A tryptophan on a helix, flanked by arginines and leucines, marks the binding site on this target, a DUF2833 domain-containing protein from Pleomorphomonas. A second tryptophan sits on another helix nearby. The binder is a helical minibinder of 80 residues, so every residue numbered above 80 here is the target's, and every lower number is the binder's. All structures and binding outcomes are computed predictions, not measurements.

Target: MAAEVEIVPARGKHCRSIARRMRAADVAEVWRSGRLGPVAALRRSMDNSTAFTVLIDGRPEIMYGVGDLNVLAGIGGVWLLGTDAITRNWRWFLRATAEGLPGLFTRHEVLRNVVDRDNAASIRWLGWLGAAFLGDIDIHGHPFVLFELRRRRDV

Starting binder: MSRVEKFDEVYDEYEAKHGPNFNEALMPAMEQLYMYLLMPELHSPEKHEAVMKALQEAKAEYDDPEIIEFIDLLIDIHRE

This is the structural model for those sequences.
């Protein structure tokens, strides 16, 4: 039986639902980067961006969005946090991100964020999406990698 | 049938037989292959070789003939 997937604007109730079930790598990352618990991390990200929630079989599982980092330069901050549903639905996730990536550039030419240097899976994923890795950044004593994705210009 | 669709068909058959986590150790290689198949225009001969190497290295970790057959099917898809 195929999972039903729906993408909706992010809501505060989604933050609480996902936070209780956030995957361990994301819990660790938000703590290391911002000293935030999962609820606070989701709420700040949602409040500072245009944000969406992925519902899988009606249940909030992933939140993501893009916020402004440098409006004049066209640089946005991209983020994604979720539950272990990402792993359980990994083919859908990879397809959805490959297909959905162009739409994230509606307001920005460049999307940036940091990724935990120890998160090999995310680093591979970003590389396959076409990210450039711009160097290590120390955040609270832990190494992160700055990455950027540029809008692709085809014909 | 696209290569992504061929991957899905082979994967679904093996998952139905063995359960949703039948090849957890293969996940890094399968993810790399799947992303390569989804976005071939962004990848180089070096990335094609890296995926092939990941599949071959993953294959070397298994003794189960059914898992080895599955990996060989994935390698065949990648060689197309």
């Amino acid at each position: 039986m195929a999972a039903e997937v729906e993408i909706v604007p992010a809501r505060g109730k989604h933050c609480r639902s996902i936070a209780r079930r956030m995957r361990a790598a994301d819990v660790a990352e938000v703590w290391r980067s911002g000293r935030l618990g999962p609820v606070a991390a989701l709420r700040r990200s949602m409040d500072n961006s245009t944000a969406f929630t992925v519902l899988i079989d009606g249940r909030p599982e992933i939140m993501y969005g893009v916020g402004d980092l440098n409006v004049l330069a066209g640089i946005g901050g991209v983020w994604l946090l979720g539950t272990d549903a990402i792993t359980r639905n990994w083919r859908w996730f990879l397809r959805a991100t490959a297909e959905g990536l162009p739409g994230l550039f509606t307001r920005h030419e460049v999307l940036r964020n940091v990724v935990d240097r120890d998160n090999a899976a995310s680093i591979r994923w970003l590389g396959w999406l076409g990210a450039a890795f711009l160097g290590d950044i120390d955040i609270h004593g832990h190494p992160f990698v700055l990455f950027e994705l540029r809008r692709r210009r085809d014909v | 049938m696209s290569r992504v669709e061929k991957f899905d068909e082979v994967y679904d058959e093996y998952e139905a037989k063995h359960g949703p986590n039948f090849n957890e150790a293969l996940m890094p290689a399968m993810e790399q292959l799947y992303m390569y198949l989804l976005m071939p225009e962004l990848h180089s001969p070096e990335k094609h070789e890296a995926v092939m190497k990941a599949l071959q290295e993953a294959k070397a970790e298994y003794d189960d003939p059914e898992i080895i057959e599955f990996i060989d099917l994935l390698i065949d898809i990648h060689r197309e």

The binder's first helix lies against Trp90 and Arg91. Its second runs across Leu94, Arg124 and Trp128, and the loop that follows reaches Arg152. Each trial is compared with the working design, the best one so far.

Trial 1. What do Met30→Ala, Tyr36→Ile and Leu38→Phe do to the second helix? Met30 rests on Trp90, Tyr36 on Trp128, and Leu38 on Leu94, Arg95 and Ala98.

Prediction: The variant is a poorer predicted binder. Ala30 only grazes Trp90, and Ile36 leaves the target. Phe38 trades Leu94 for Glu99 and Trp128, while Glu31 and Tyr34 also lose Leu94, suggesting a looser nonpolar centre.

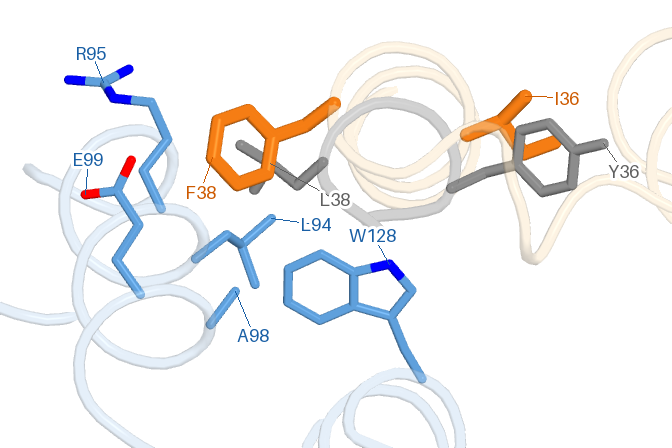
Leu38→Phe and Tyr36→Ile near Leu94, Arg95, Ala98 and Trp128, with old side chains gray, new ones orange and target residues blue. Dashes in these pictures mark polar contacts in a single prediction; the text counts only contacts that most of the models share.

Trial 2. How does the binder respond to Tyr11→Gly, His43→Val and Val51→Met? Tyr11, in the first helix, hydrogen-bonds to Trp90 and packs against it and Arg91. His43, in the loop, has no lasting contact, and Val51, in the third helix, touches Trp128.

Prediction: Predicted binding is greatly reduced. Gly11 merely brushes Arg91, and neither Val43 nor Met51 engages the target. Glycine probably both uncovers Trp90 and weakens the helix.

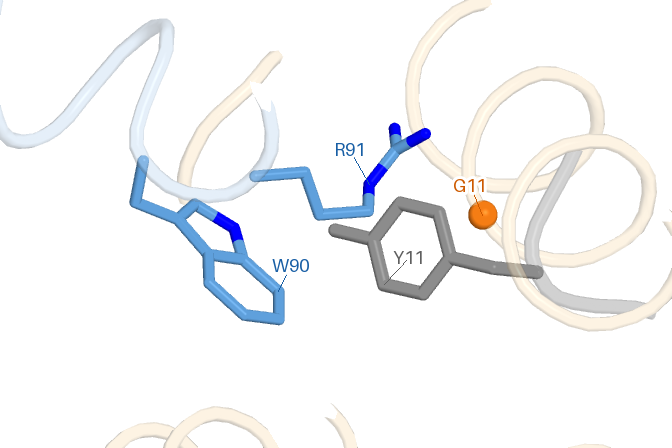
Tyr11→Gly beside Trp90 and Arg91.

Trial 3. What follows from Gln32→Ala, Glu41→Asp and Leu42→Arg? Gln32, in the second helix, lies against Arg124 and Trp128. In the loop, Glu41 skims Arg152 and Leu42 leans on it.

Prediction: This is a better predicted binder and becomes the working design. Ala32 keeps Trp128, and Asp41 forms a salt bridge with Arg152. Arg42 packs against Arg152 despite their like charges and hydrogen-bonds to the Leu129 backbone. These polar links may anchor the loop, though no single replacement can take the credit.

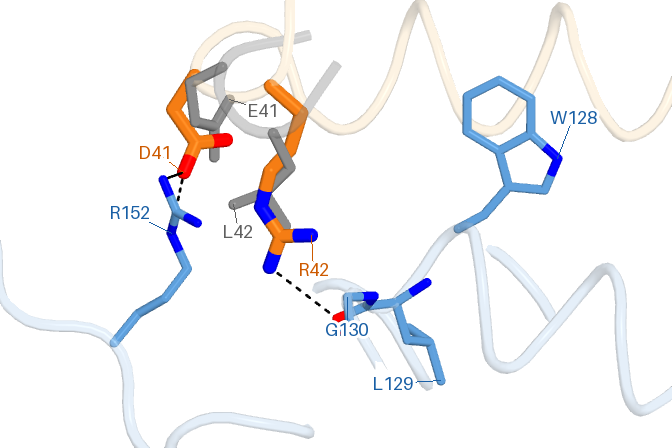
Leu42→Arg and Glu41→Asp near Leu129, Gly130 and Arg152.

Trial 4. What is the effect of Asp8→Ala, Leu38→Phe and Arg42→Lys? Asp8, in the first helix, forms salt bridges with Arg91 and Arg95. Leu38 touches Leu94 and Arg95, and Arg42 holds Leu129 and Arg152.

Prediction: A much weaker binder is expected. Ala8 cannot pair with the arginines, Phe38 again shifts from Leu94 toward Glu99, and Lys42 makes no stable contact. Positive charge alone seems unable to reproduce what arginine's broad, flat tip does.

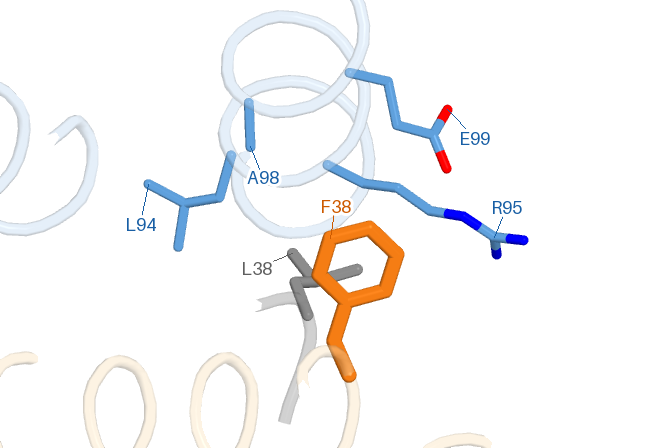
Leu38→Phe among Leu94, Arg95, Ala98 and Glu99.

Trial 5. How does the first helix take Phe7→Gln and Asp8→Glu? Phe7 lies against Trp90 and Arg91, and Asp8 pairs with Arg91 and Arg95.

Prediction: The pair is predicted to be deleterious. Glu8 preserves the salt bridges, but Gln7 falls away from the target, and Tyr11 loses its hydrogen bond to Trp90. The missing aromatic ring is the likelier cause, even though Glu15 gains polar contacts with Trp90 and Arg91.

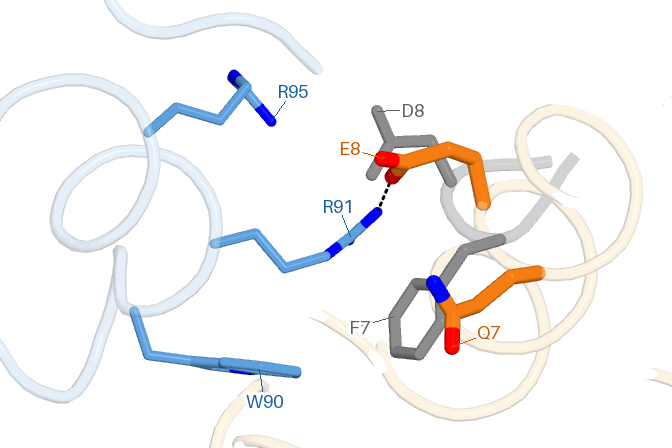
Asp8→Glu and Phe7→Gln near Trp90, Arg91 and Arg95.

Trial 6. What comes of Asp12→His, Glu31→Lys and Met39→Phe? Asp12, in the first helix, pairs with Arg91. Glu31, in the second, lies along Trp90 and Leu94 and forms a salt bridge with Arg124. Met39, in the loop, touches Ala98.

Prediction: The variant is predicted to bind worse. His12 loses the target, Lys31 keeps the packing without the salt bridge, and Phe39 touches Ala98 and Leu129. Weaker charge pairing at Arg91 may contribute, but the effects cannot be separated.

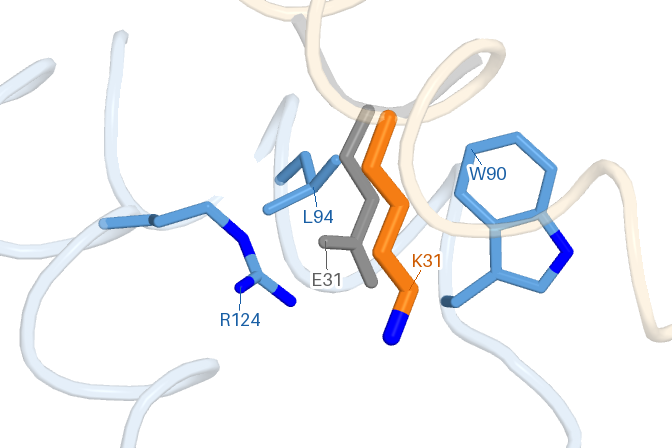
Glu31→Lys near Trp90, Leu94 and Arg124.

Trial 7. What happens with Glu31→Asp and Leu38→Phe? Both original side chains touch Leu94, with Glu31 also reaching Trp90 and Arg124, and Leu38 reaching Arg95.

Prediction: Predicted binding is sharply reduced. Asp31 still pairs with Arg124 but no longer lies on Trp90 or Leu94. Phe38 also leaves Leu94, resting on Arg95, Ala98 and Glu99. Keeping the charge apparently does not make up for the lost nonpolar contact.

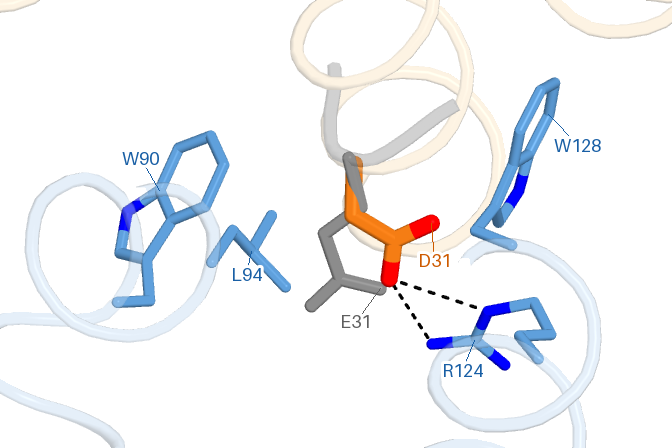
Glu31→Asp with Trp90, Leu94, Arg124 and Trp128.

Trial 8. Where do Ala32→Ser, Tyr34→Ile and Met39→Phe lead? Ala32 touches Trp128, and Met39 touches Ala98. Tyr34, in the second helix, spreads across Trp90, Arg91 and Leu94 and hydrogen-bonds to Arg95.

Prediction: This is a far poorer predicted binder. Ser32 and Phe39 keep their predecessors' contacts, but Ile34 scarcely reaches Trp90 and Leu94. A short, branched side chain probably cannot replace the ring's breadth or its hydroxyl.

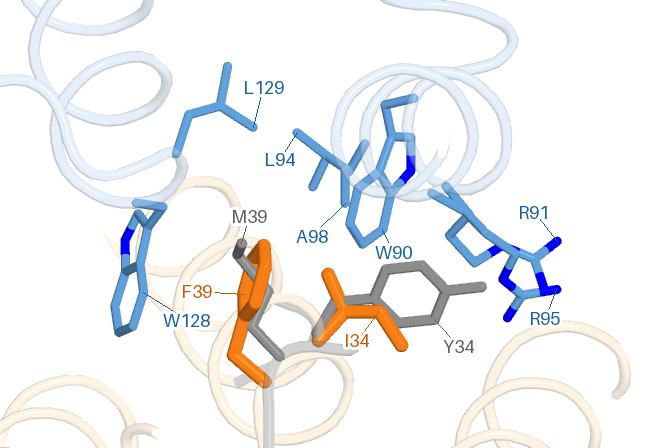
Tyr34→Ile and Met39→Phe with Trp90, Arg91, Leu94, Arg95 and Ala98.

Trial 9. How do Tyr11→Gln and Glu31→Asp fare together? Tyr11 packs against Trp90 and Arg91 and hydrogen-bonds to Trp90, while Glu31 touches Trp90, Leu94 and Arg124.

Prediction: The variant is predicted to bind much worse. Gln11 keeps the packing without the hydrogen bond, and Asp31 again retains only its salt bridge. Trp90 thus loses an aromatic neighbour and a carbon chain at once, a plausible cause.

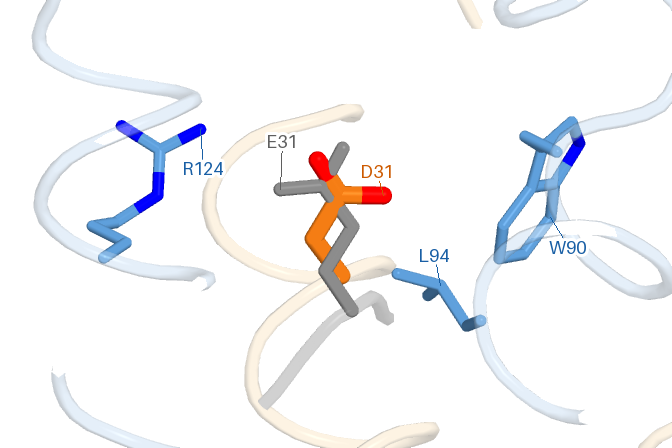
Glu31→Asp near Trp90, Leu94 and Arg124.

Trial 10. What do the small polar side chains of Asp8→Asn, Glu31→Asn and Arg42→Ser bring? Asp8 pairs with Arg91 and Arg95, Glu31 spans Trp90, Leu94 and Arg124, and Arg42 meets Leu129 and Arg152.

Prediction: The set is predicted to be strongly deleterious. Asn8 offers just a hydrogen bond to Arg91, Asn31 packs without pairing, and Ser42 loses the target. As in trial 4, weakening positions 8 and 42 together may loosen both ends of the interface.

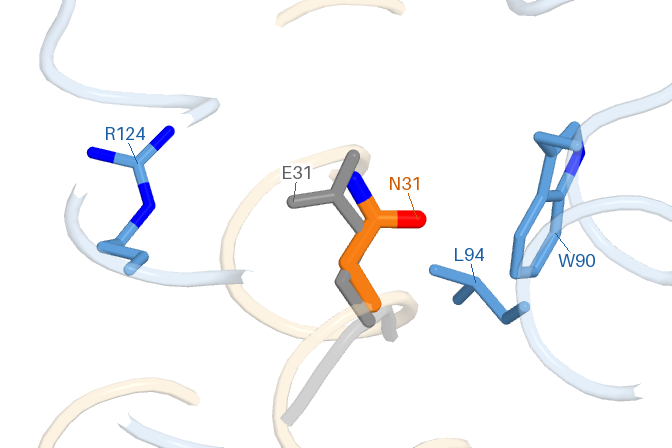
Glu31→Asn beside Trp90, Leu94 and Arg124.

Trial 11. What changes with Tyr11→Trp and Met30→Lys? Both original residues lie on Trp90, and Tyr11 also hydrogen-bonds to it and touches Arg91.

Prediction: A weaker binder is expected. Both new side chains still touch Trp90, although the hydrogen bond is gone. Met27 loses Trp90, Phe7 loses Arg91, and Glu31 parts from Arg124. The larger ring or the new charge may displace these neighbours.

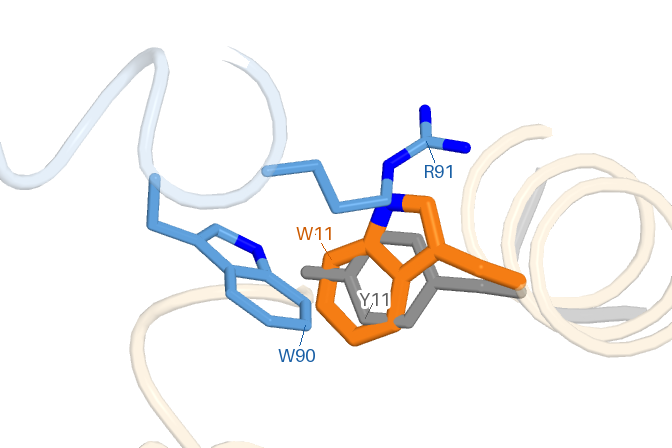
Tyr11→Trp against Trp90 and Arg91.

Trial 12. What results from Met39→Phe and Lys47→Glu? Met39 rests on Ala98, and Lys47, in the third helix, only grazes Trp128.

Prediction: Predicted binding is reduced. Phe39 stays on Ala98, and Glu47 is clear of the target. Nearby, Met35 loses Leu129, Leu38 loses Leu94, and Arg42 loses its backbone hydrogen bond. The rigid ring may fit less easily than flexible methionine, though it is never tested alone.

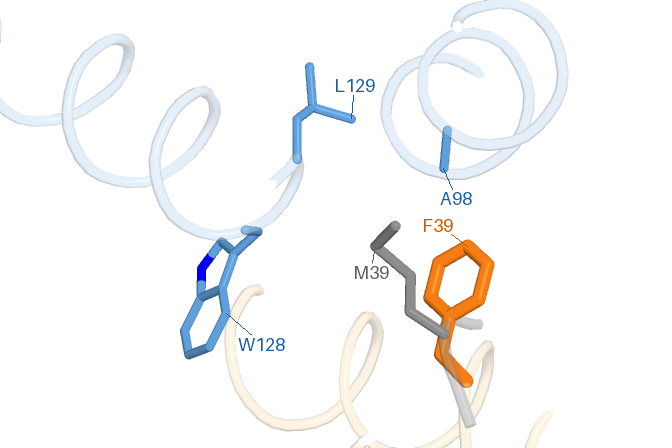
Met39→Phe near Ala98, Trp128 and Leu129.

Trial 13. How does the second helix respond to Pro28→Ile and Glu31→Lys? Pro28 touches Arg124, and Glu31 pairs with that arginine while lying along Trp90 and Leu94.

Prediction: Predicted binding is improved, and this variant becomes the working design. Ile28 keeps the Arg124 contact. Lys31 gives up the salt bridge but stretches across Trp90, Leu94 and Trp128, and Tyr11's hydrogen bond disappears. Lysine's long carbon chain may suit the space between the tryptophans, and removing proline may steady the helix. Lys31 also appears in the unsuccessful trial 6, so its partners seem to matter.

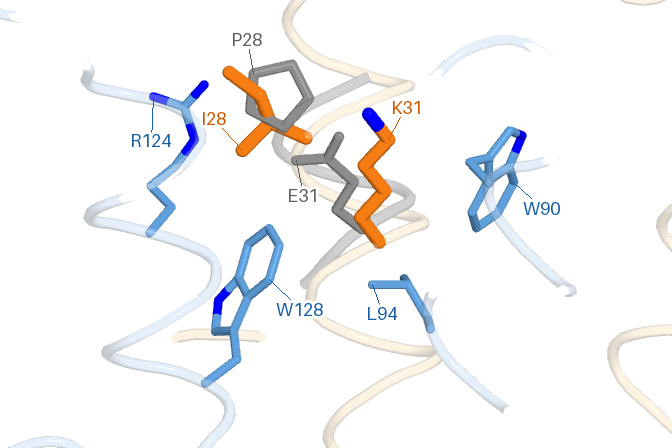
Glu31→Lys and Pro28→Ile with Trp90, Leu94, Arg124 and Trp128.

Trial 14. What do Tyr11→Val, Met30→Val and Tyr34→Glu do? All three original residues touch Trp90. Both tyrosines meet Arg91, and Tyr34 also reaches Leu94 and Arg95.

Prediction: The result is expected to be a far weaker binder. Val30 stays on Trp90, but Val11 keeps only Arg91, and Phe7 loses both. Glu34 forms a salt bridge with Arg95 and nothing else, which seems a poor exchange for aromatic packing.

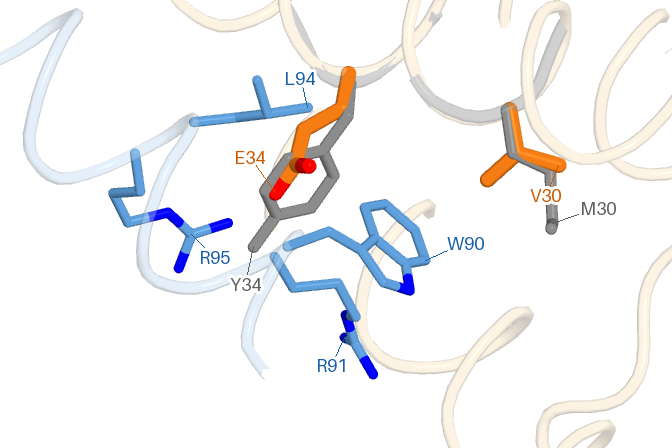
Tyr34→Glu and Met30→Val near Trp90, Arg91, Leu94 and Arg95.

Trial 15. What follows from Ile28→Val and Leu38→Asp? Ile28 touches Arg124, and Leu38 now sits against Leu94, Arg95 and Ala98.

Prediction: Predicted binding is greatly reduced. Val28 keeps its contact. Asp38 pairs with Arg95 but abandons Leu94 and Ala98 and lies close to the like-charged Glu99. An acid probably suits this partly nonpolar patch badly.

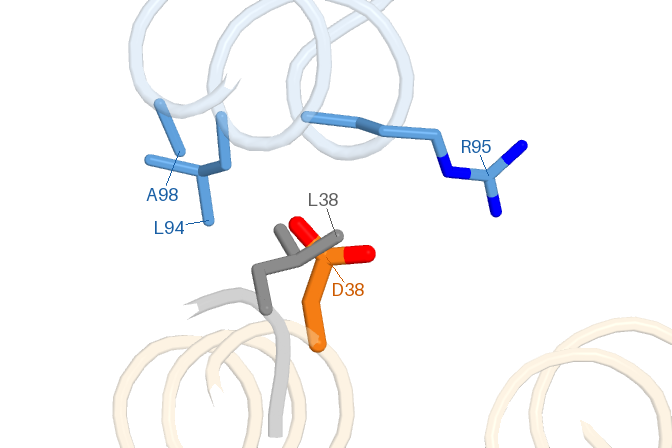
Leu38→Asp beside Leu94, Arg95 and Ala98.

Trial 16. How do Tyr34→Lys and Leu38→Ile fare? These residues, a helical turn apart, share Leu94 and Arg95. Tyr34 also covers Trp90 and Arg91, and Leu38 covers Ala98.

Prediction: The variant is predicted to bind far worse. Its placement on the target is too uncertain to read contacts from. Lysine would bring positive charge toward Arg91 and Arg95, and isoleucine would change the packing shape, but both explanations are conjecture.

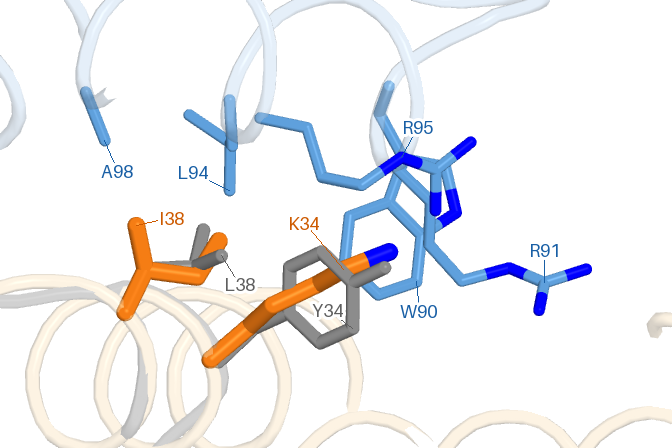
Tyr34→Lys and Leu38→Ile, overlaid on the earlier pose, with Trp90, Arg91, Leu94, Arg95 and Ala98.

Trial 17. What is the effect of Ala32→Ser, Leu38→Glu and Arg42→Gly? Ala32 touches Trp128, Leu38 lies on Leu94, Arg95 and Ala98, and Arg42 holds Leu129 and Arg152.

Prediction: This is a much poorer predicted binder, again with no reliable bound arrangement. Contacts therefore cannot explain the result, although an acid at 38 and the loss of Arg42 both recall earlier setbacks.

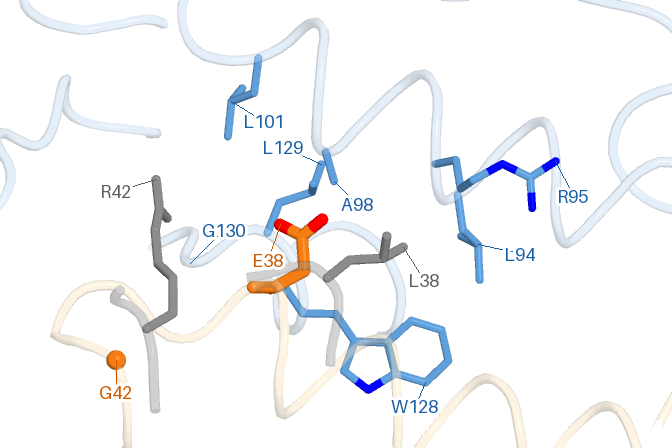
Leu38→Glu and Arg42→Gly, overlaid on the earlier pose, with Leu94, Arg95, Ala98, Leu129 and Gly130.

The best design overall is the one from trial 13, which carries Pro28→Ile, Glu31→Lys, Gln32→Ala, Glu41→Asp and Leu42→Arg. It is predicted to bind far better than the starting binder, and its interface is modelled with confidence.

Final binder: MSRVEKFDEVYDEYEAKHGPNFNEALMIAMKALYMYLLMPDRHSPEKHEAVMKALQEAKAEYDDPEIIEFIDLLIDIHRE

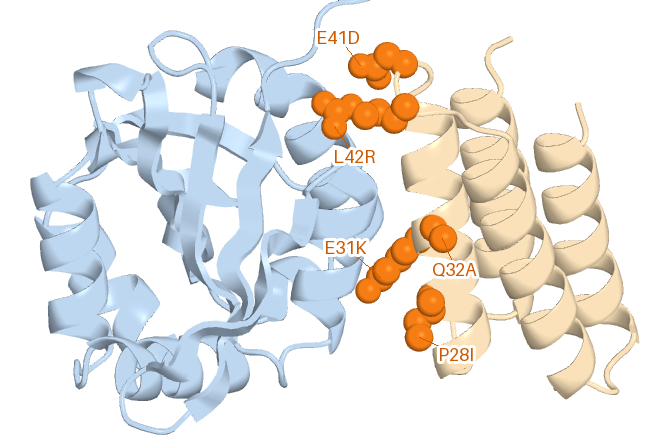
The final complex, with the target pale blue, the binder pale orange and side chains that differ from the start as orange spheres.

Because every trial combines replacements, the lessons for single positions are inferences. The predictions favor broad nonpolar cover for Trp90 and Leu94, supplied by aromatic Phe7, Tyr11 and Tyr34 with Met27 and Met30. Along the second helix and loop, they favor leucine at 38 and flexible methionines at 35 and 39 against Leu94, Ala98 and Leu129. A long side chain at 31, best seen as lysine paired with Ile28, reaches between the tryptophans, while small Ala32 sits on Trp128.

At the edges, the predictions favor acids at 8 and 12 facing Arg91, with Asp8 also reaching Arg95, and arginine at 42 for the Leu129 backbone and Arg152. Asp41 accompanies Arg42, though its salt bridge is not a steady feature of the final model. They disfavor removing the rings at 7, 11 or 34, shortening 31 or 42, placing phenylalanine at 38 or 39, and giving up central packing for an acid at 34 or 38, even when it gains a salt bridge.